The surface that this binder covered was mostly helical, a mixture of charged and hydrophobic side chains with a short stretch of loop alongside. It belonged to a DUF5655 domain-containing protein from a Candidatus Aminicenantes bacterium, and the binder was a 65-residue miniprotein that met it with two helices.

The target's sequence was: MNRDKWRKILEDCFEKIRLIERCQQETREGFAQFCEFIAEPAFETLEEALKDYGLKIWCKREGTNHLKFEISFPRSKEVQFSYGIYLPPNSIQLKLKLIIRGRQEKNLPFKEWTEPFMPEVSPENILGISKEELMEDILRRYRDFMIEVLTSSE

The binder started as: MTRRKKERRLARLRRMLANSQSRVRRVARELDASGGKDPLLRSAYAFNRAQVRNLESVIAEEEAS

Co-folded model of the target and the binder:
């Protein structure tokens, strides 16, 4: 006989809450590891490579859940393109978001695009992404953006 | 980079690896105690196991560079 079914439900509830909070902390730590050991090194390598093309680069952490790689307009300090990697609040796995911003001219507002970050990579394998794989994704996105900007009518 | 920066980076990575290995053991015990069926514990186990593999790979690359 189940003498105190509601008590078992109550116990299970708070065991789940504590486990979720622990998973959230581990996920935030995983994102920090991704930033330090994969993304920031990739950004540094790209920054050095892109300087030869007259571009200024900014690599910024915004809080603990957002990392950005920004590229200027040629021979300018104004940002043209932004590649942002974002950990949504309360995540229990590394289901990261990619936030891309871009503009054709300095005096225009940014257009913004949000999508899953590397959806072909399962959340548990995000830390298995190589520096080179990330660099390639950034460059493809920048290339595609610049093609659109440079070939757009009007 | 410098040898000193590489050594500090490797030390941090090894501590992270040890921590992830400890988490795997903890979650494995919890999962076993729950009868192996809790989906949240299964997900936590898979996550921490992958962390161990990924940190081992990152360490190997750093040592080889």
């Amino acid at each position: 006989m189940n003498r105190d079914k509601w008590r078992k439900i109550l116990e299970d509830c708070f065991e789940k809450i504590r486990l979720i909070e622990r998973c959230q902390q581990e996920t935030r730590e995983g994102f920090a590891q991704f930033c330090e050991f994969i993304a920031e090194p990739a950004f540094e390598t790209l920054e050095e490579a892109l300087k030869d093309y007259g571009l200024k680069i900014w690599c910024k952490r915004e809080g603990t859940n957002h990392l950005k790689f920004e590229i200027s307009f040629p021979r300018s300090k104004e940002v043209q393109f932004s590649y942002g990697i974002y950990l949504p609040p309360n995540s229990i796995q590394l289901k990261l978001k990619l936030i891309i911003r871009g503009r054709q001219e300095k005096n225009l507002p940014f257009k913004e695009w949000t999508e899953p970050f590397m959806p072909e990579v399962s959340p548990e394998n995000i830390l298995g992404i190589s520096k080179e794989e990330l660099m390639e994704d950034i460059l493809r996105r920048y290339r595609d953006f610049m093609i659109e900007v440079l070939t757009s009518s009007e | 980079m410098t040898r000193r920066k590489k050594e500090r980076r490797l030390a941090r990575l090894r501590r992270m690896l040890a921590n992830s290995q400890s988490r795997v053991r903890r979650v494995a015990r919890e999962l076993d105690a729950s009868g192996g069926k809790d989906p949240l514990l299964r997900s936590a186990y898979a996550f921490n196991r992958a962390q161990v593999r990924n940190l081992e790979s990152v360490i190997a690359e750093e040592e080889a560079s």

Every structure and binding effect here came from computation, and none from measurement. Each design was made from the best one so far, the baseline, and compared with it. Substitutions were always in the binder.

We begin in the first helix with R23M, which ranked far worse. The binder's Arg23 had formed salt bridges with the target's Glu26 and Glu29. Methionine lay against target Leu19 and Arg22 instead, the binder shifted, and its Glu30 lost a salt bridge to Arg22. The positive charge had probably helped hold the helix in place.

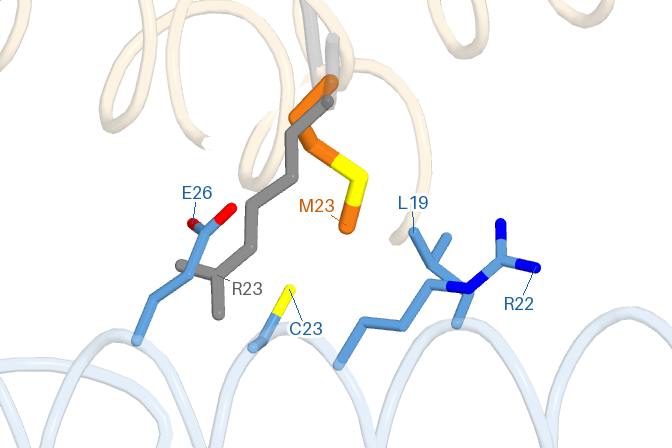
R23M near target Leu19, Arg22 and Glu26, with the old binder overlaid on the new pose, the old side chain gray, the new one orange and target residues blue. Each close-up shows one of several predicted models, with close polar atoms joined by dashes; the text goes by what most predictions agree on, which may be fewer bonds.

N48H, in the second helix, was predicted to bind better. Asparagine had hydrogen-bonded to target Glu26; histidine kept that bond and also rested against the glutamate, so the ring may have filled the space more fully. Among other adjustments, binder Arg26 gained a salt bridge to Glu26, and binder Ser43 a hydrogen bond to target Gln93. This became the baseline.

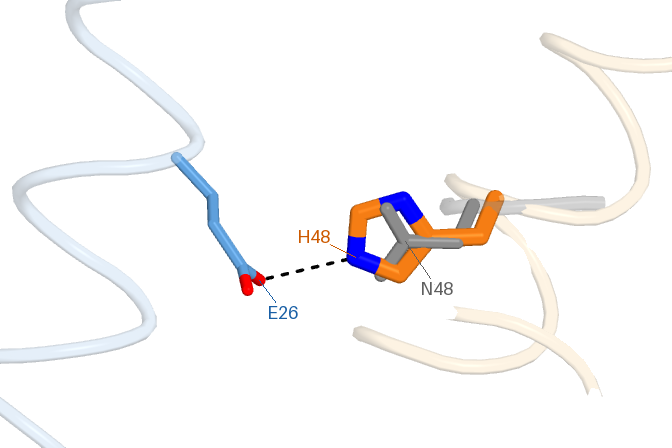
N48H beside target Glu26.

L41M underperformed in silico. Both side chains touched target Leu19, so the local contact did not explain the result. Elsewhere, binder Ser43 lost its bond to Gln93 and binder Phe47 left target Leu127, suggesting that the longer, more flexible methionine disturbed the seating of the helix.

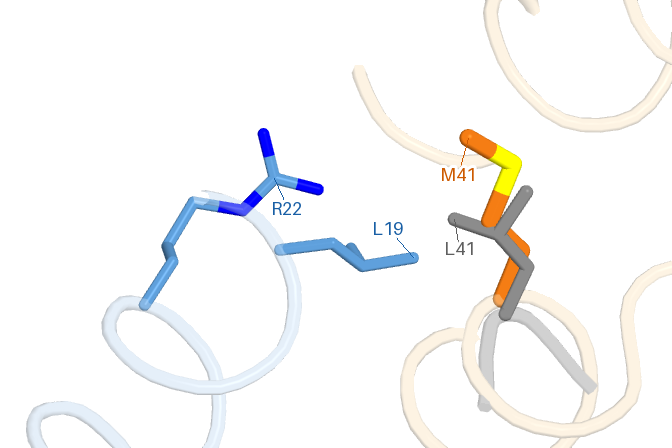
L41M with target Leu19 and Arg22.

R23Y was computed to be strongly unfavorable. The binder could not be placed reliably, which left no new contacts to interpret. Tyrosine, like methionine, lacked the charge to pair with target Glu26 and Glu29, a likely reason why both fared so poorly.

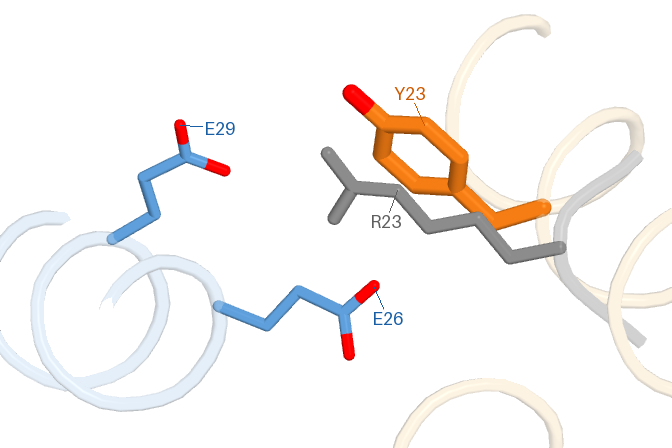
R23Y with target Glu26 and Glu29.

Next came L40I, which ranked better. Isoleucine sat against the same hydrophobic group as leucine had: the target's Leu19, Ile20 and Ile92. Branching closer to the backbone may have suited that patch, although the contacts themselves showed no reason for the gain. Ile40 joined His48 in the baseline.

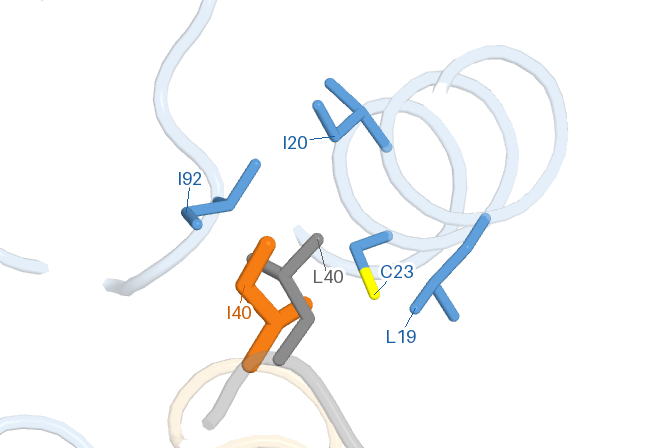
L40I among target Leu19, Ile20, Cys23 and Ile92.

The pair M16L/R42K was predicted to be neutral. Leucine took over methionine's packing against target Gln33 and Phe37, while neither arginine nor lysine at binder position 42 had a lasting partner on the target. Both exchanges preserved the side chain's character, and the baseline stayed as it was.

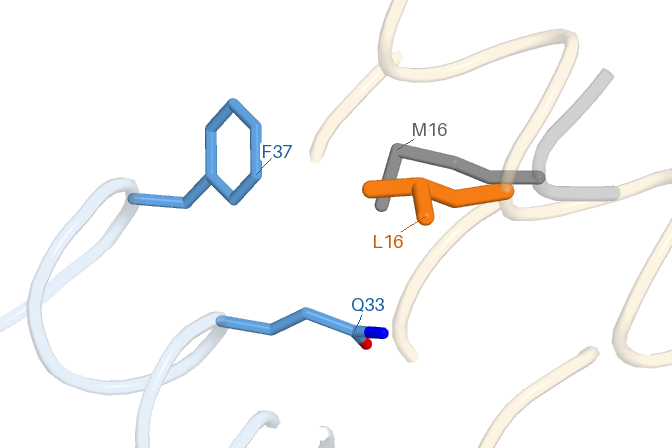
M16L with target Gln33 and Phe37.

N54H ranked about level with the baseline. Asparagine had only grazed target Leu127 and Gly128, whereas histidine reached Phe37, Ile38 and Leu127 and hydrogen-bonded to the Leu127 backbone. Binder Phe47 lost its own contact with Leu127, perhaps offsetting those gains. The substitution was not kept.

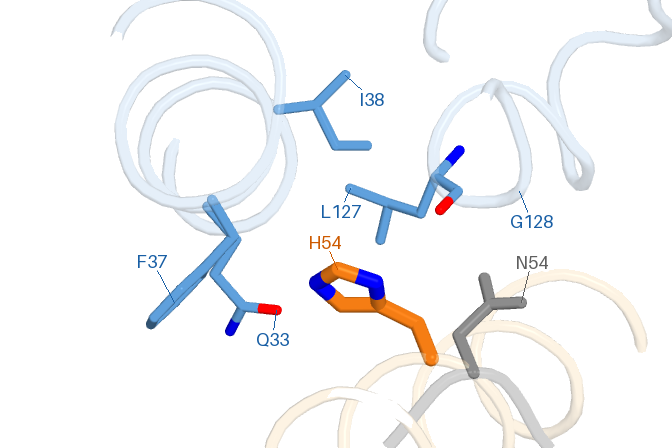
N54H with target Phe37, Ile38, Leu127 and Gly128.

R12Y/F47N was predicted to bind worse. Binder Arg12 had made a salt bridge with target Glu36, which tyrosine merely brushed. Binder Phe47 had lain against target Leu94, Glu124 and Leu127, and the smaller asparagine made only glancing contacts with Glu26, Thr27 and Leu94. Charge pairing and packing were lost together, so neither substitution could take the blame alone.

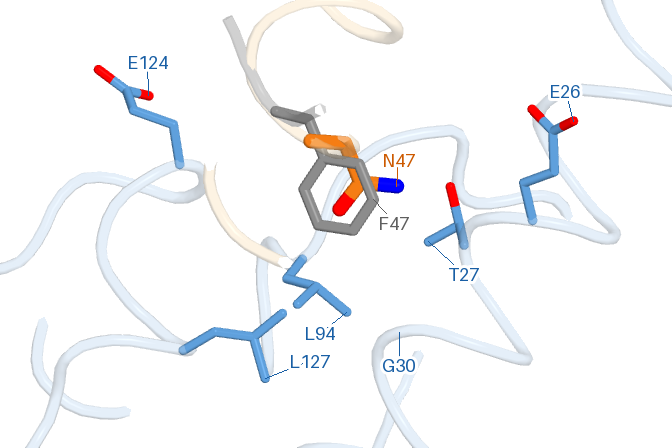
F47N with target Glu26, Thr27, Leu94, Glu124 and Leu127.

M16L/Q51N outperformed the baseline in silico. Leucine again preserved the contacts with target Gln33 and Phe37. At binder position 51, asparagine retained glutamine's hydrogen bond to Gln33 and added packing against target Leu127. Because M16L had appeared in a neutral pair, the shorter amide seemed the likelier contributor, though it was never tested alone. Both substitutions were carried forward.

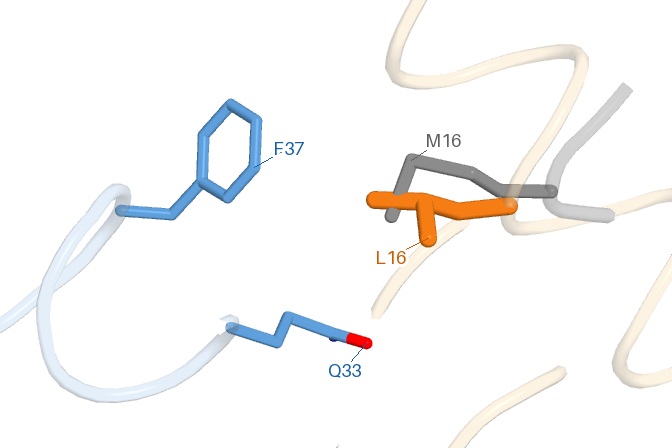
M16L beside target Gln33 and Phe37.

With F47Q, predicted binding was essentially unchanged. The ring's contacts with target Leu94 and Leu127 gave way to a hydrogen bond to the Ile92 backbone and packing against Gln93, while contact with Glu124 remained. Binder Ser43 lost its bond to Gln93. Glutamine apparently reached far enough to trade hydrophobic packing for polar contact with the loop, but the baseline kept phenylalanine.

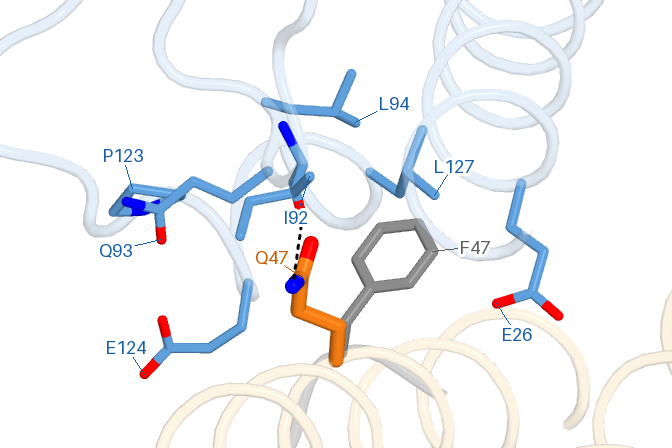
F47Q with target Ile92, Gln93, Leu94, Glu124 and Leu127.

N54H, now on the baseline containing Leu16 and Asn51, was computed to be neutral. Where asparagine had touched target Leu127, histidine hydrogen-bonded to Asn125 and the Glu124 backbone and lay against Asn125, Leu127 and Gly128. These extra contacts brought no advantage, possibly because polar groups must give up bonds to water to form new ones.

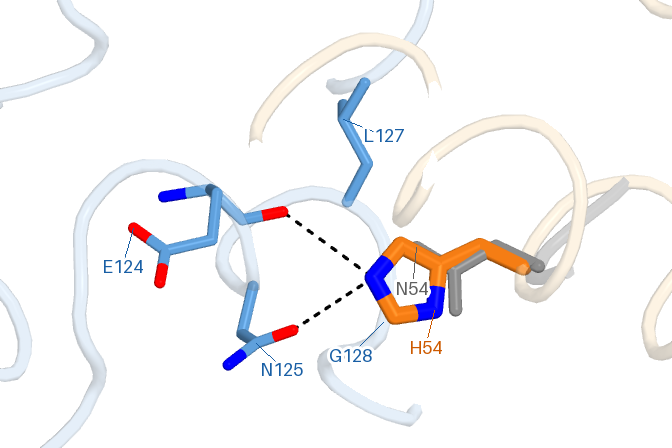
N54H with target Glu124, Asn125, Leu127 and Gly128.

N51L/N54F was predicted to be deleterious. Leucine touched target Gln33 and Leu127 but could not supply the hydrogen bond to Gln33. Phenylalanine extended beyond Leu127 to target Phe37 and Ile38, while binder Phe47 moved from target Glu124 and Leu127 toward Glu26 and Gly30. The missing bond, crowding by the larger side chains, or both could have been responsible.

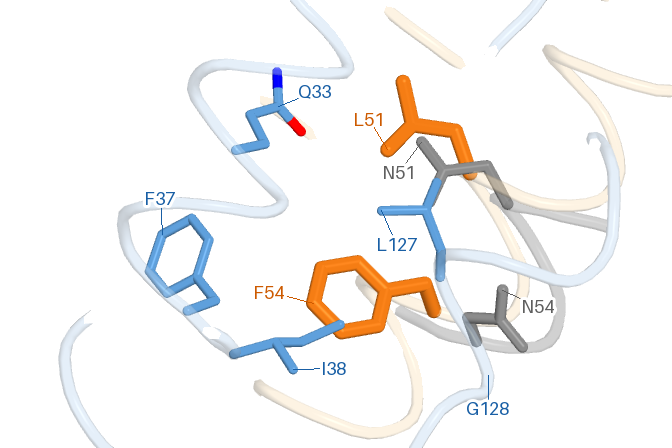
N51L/N54F with target Gln33, Phe37, Ile38 and Leu127.

R8A left the ranking about where it was. Neither arginine nor alanine engaged the target consistently from this early part of the first helix, so trimming the side chain seemed to cost the interface nothing. The baseline retained arginine.

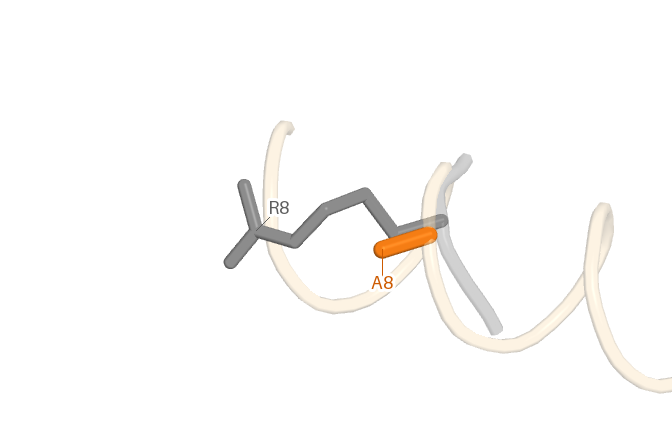
R8A, with no target residue near enough to be drawn.

For A44S, the prediction was neutral. Alanine had made slight contact with target Cys23, and serine skimmed both Cys23 and Glu26. The added hydroxyl found no hydrogen bond across the interface, which may be why it offered nothing, and it was not adopted.

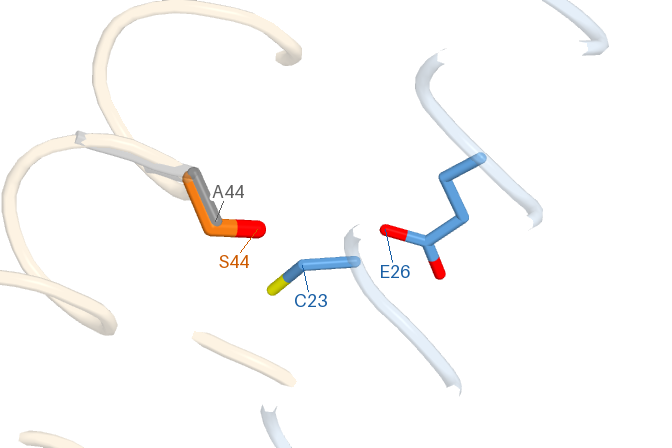
A44S near target Cys23 and Glu26.

The combination F47Q/N54H ranked on a par with the baseline. Each residue behaved as it had alone: glutamine exchanged the ring's hydrophobic contacts for a bond to the target's Ile92 backbone, and histidine added bonds to target Asn125 and the Glu124 backbone. Two neutral substitutions remained neutral together and were left out.

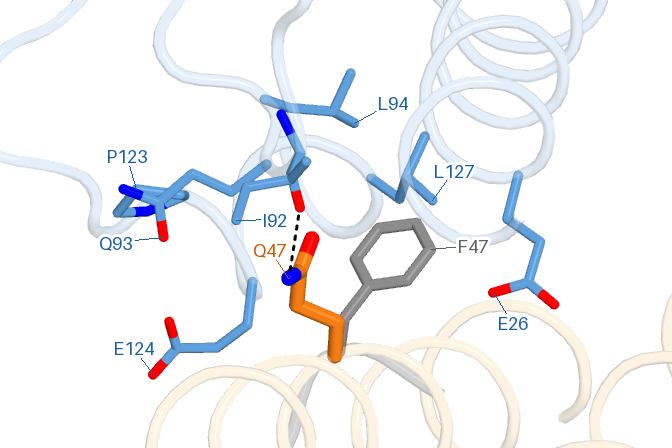
F47Q among target Ile92, Gln93, Leu94, Glu124 and Leu127.

R42K on its own made no appreciable difference in silico. Both residues were positively charged and neither held a contact with the target, in keeping with the earlier neutral pair. The baseline did not change.

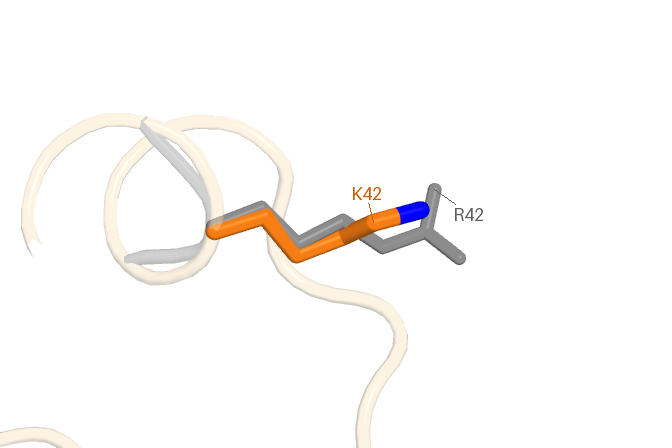
R42K, with no target residue close enough to be shown.

The best design overall therefore carried M16L/L40I/N48H/Q51N. It ranked far better than the starting binder, and its interface was predicted with confidence.

Its sequence was: MTRRKKERRLARLRRLLANSQSRVRRVARELDASGGKDPILRSAYAFHRANVRNLESVIAEEEAS

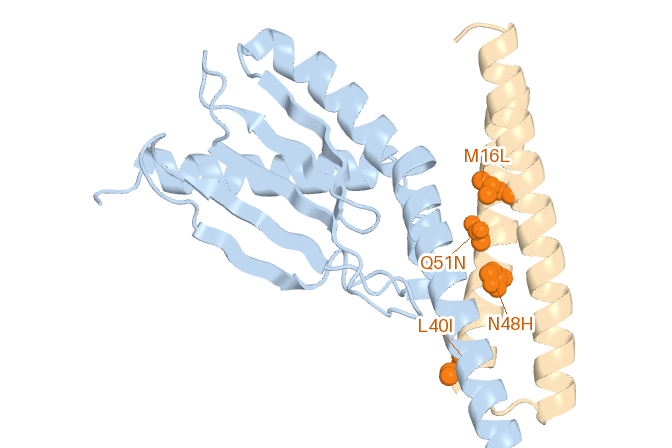
The whole final complex, with the target pale blue, the binder pale orange and the side chains that differ from the start as orange spheres.

So what did this target want from a binder? The predictions most clearly favored arginine at binder position 23, facing target Glu26 and Glu29. Further salt bridges joined binder Arg12, Glu30 and Asp38 to target Glu36, Arg22 and Lys16, respectively, though none was tested in isolation. For hydrophobic packing, the predictions favored isoleucine at binder position 40 and leucine at 41 over target Leu19, and accepted leucine or methionine at 16 against target Phe37.

Further along the binder's second helix, they favored histidine at 48 against target Glu26 and, alongside binder Leu16, asparagine at 51 bonding to target Gln33. Binder position 47 accepted phenylalanine or glutamine, and 54 asparagine or histidine, while the substitutions at 8, 42 and 44 mattered little. The things to avoid, by these predictions, were an uncharged residue at 23, methionine at 41, and the pairs R12Y/F47N and N51L/N54F, each of which gave up a polar interaction and disrupted packing at position 47. Extra contacts alone did not ensure better predicted binding; the gains came from modest substitutions that kept their existing partners.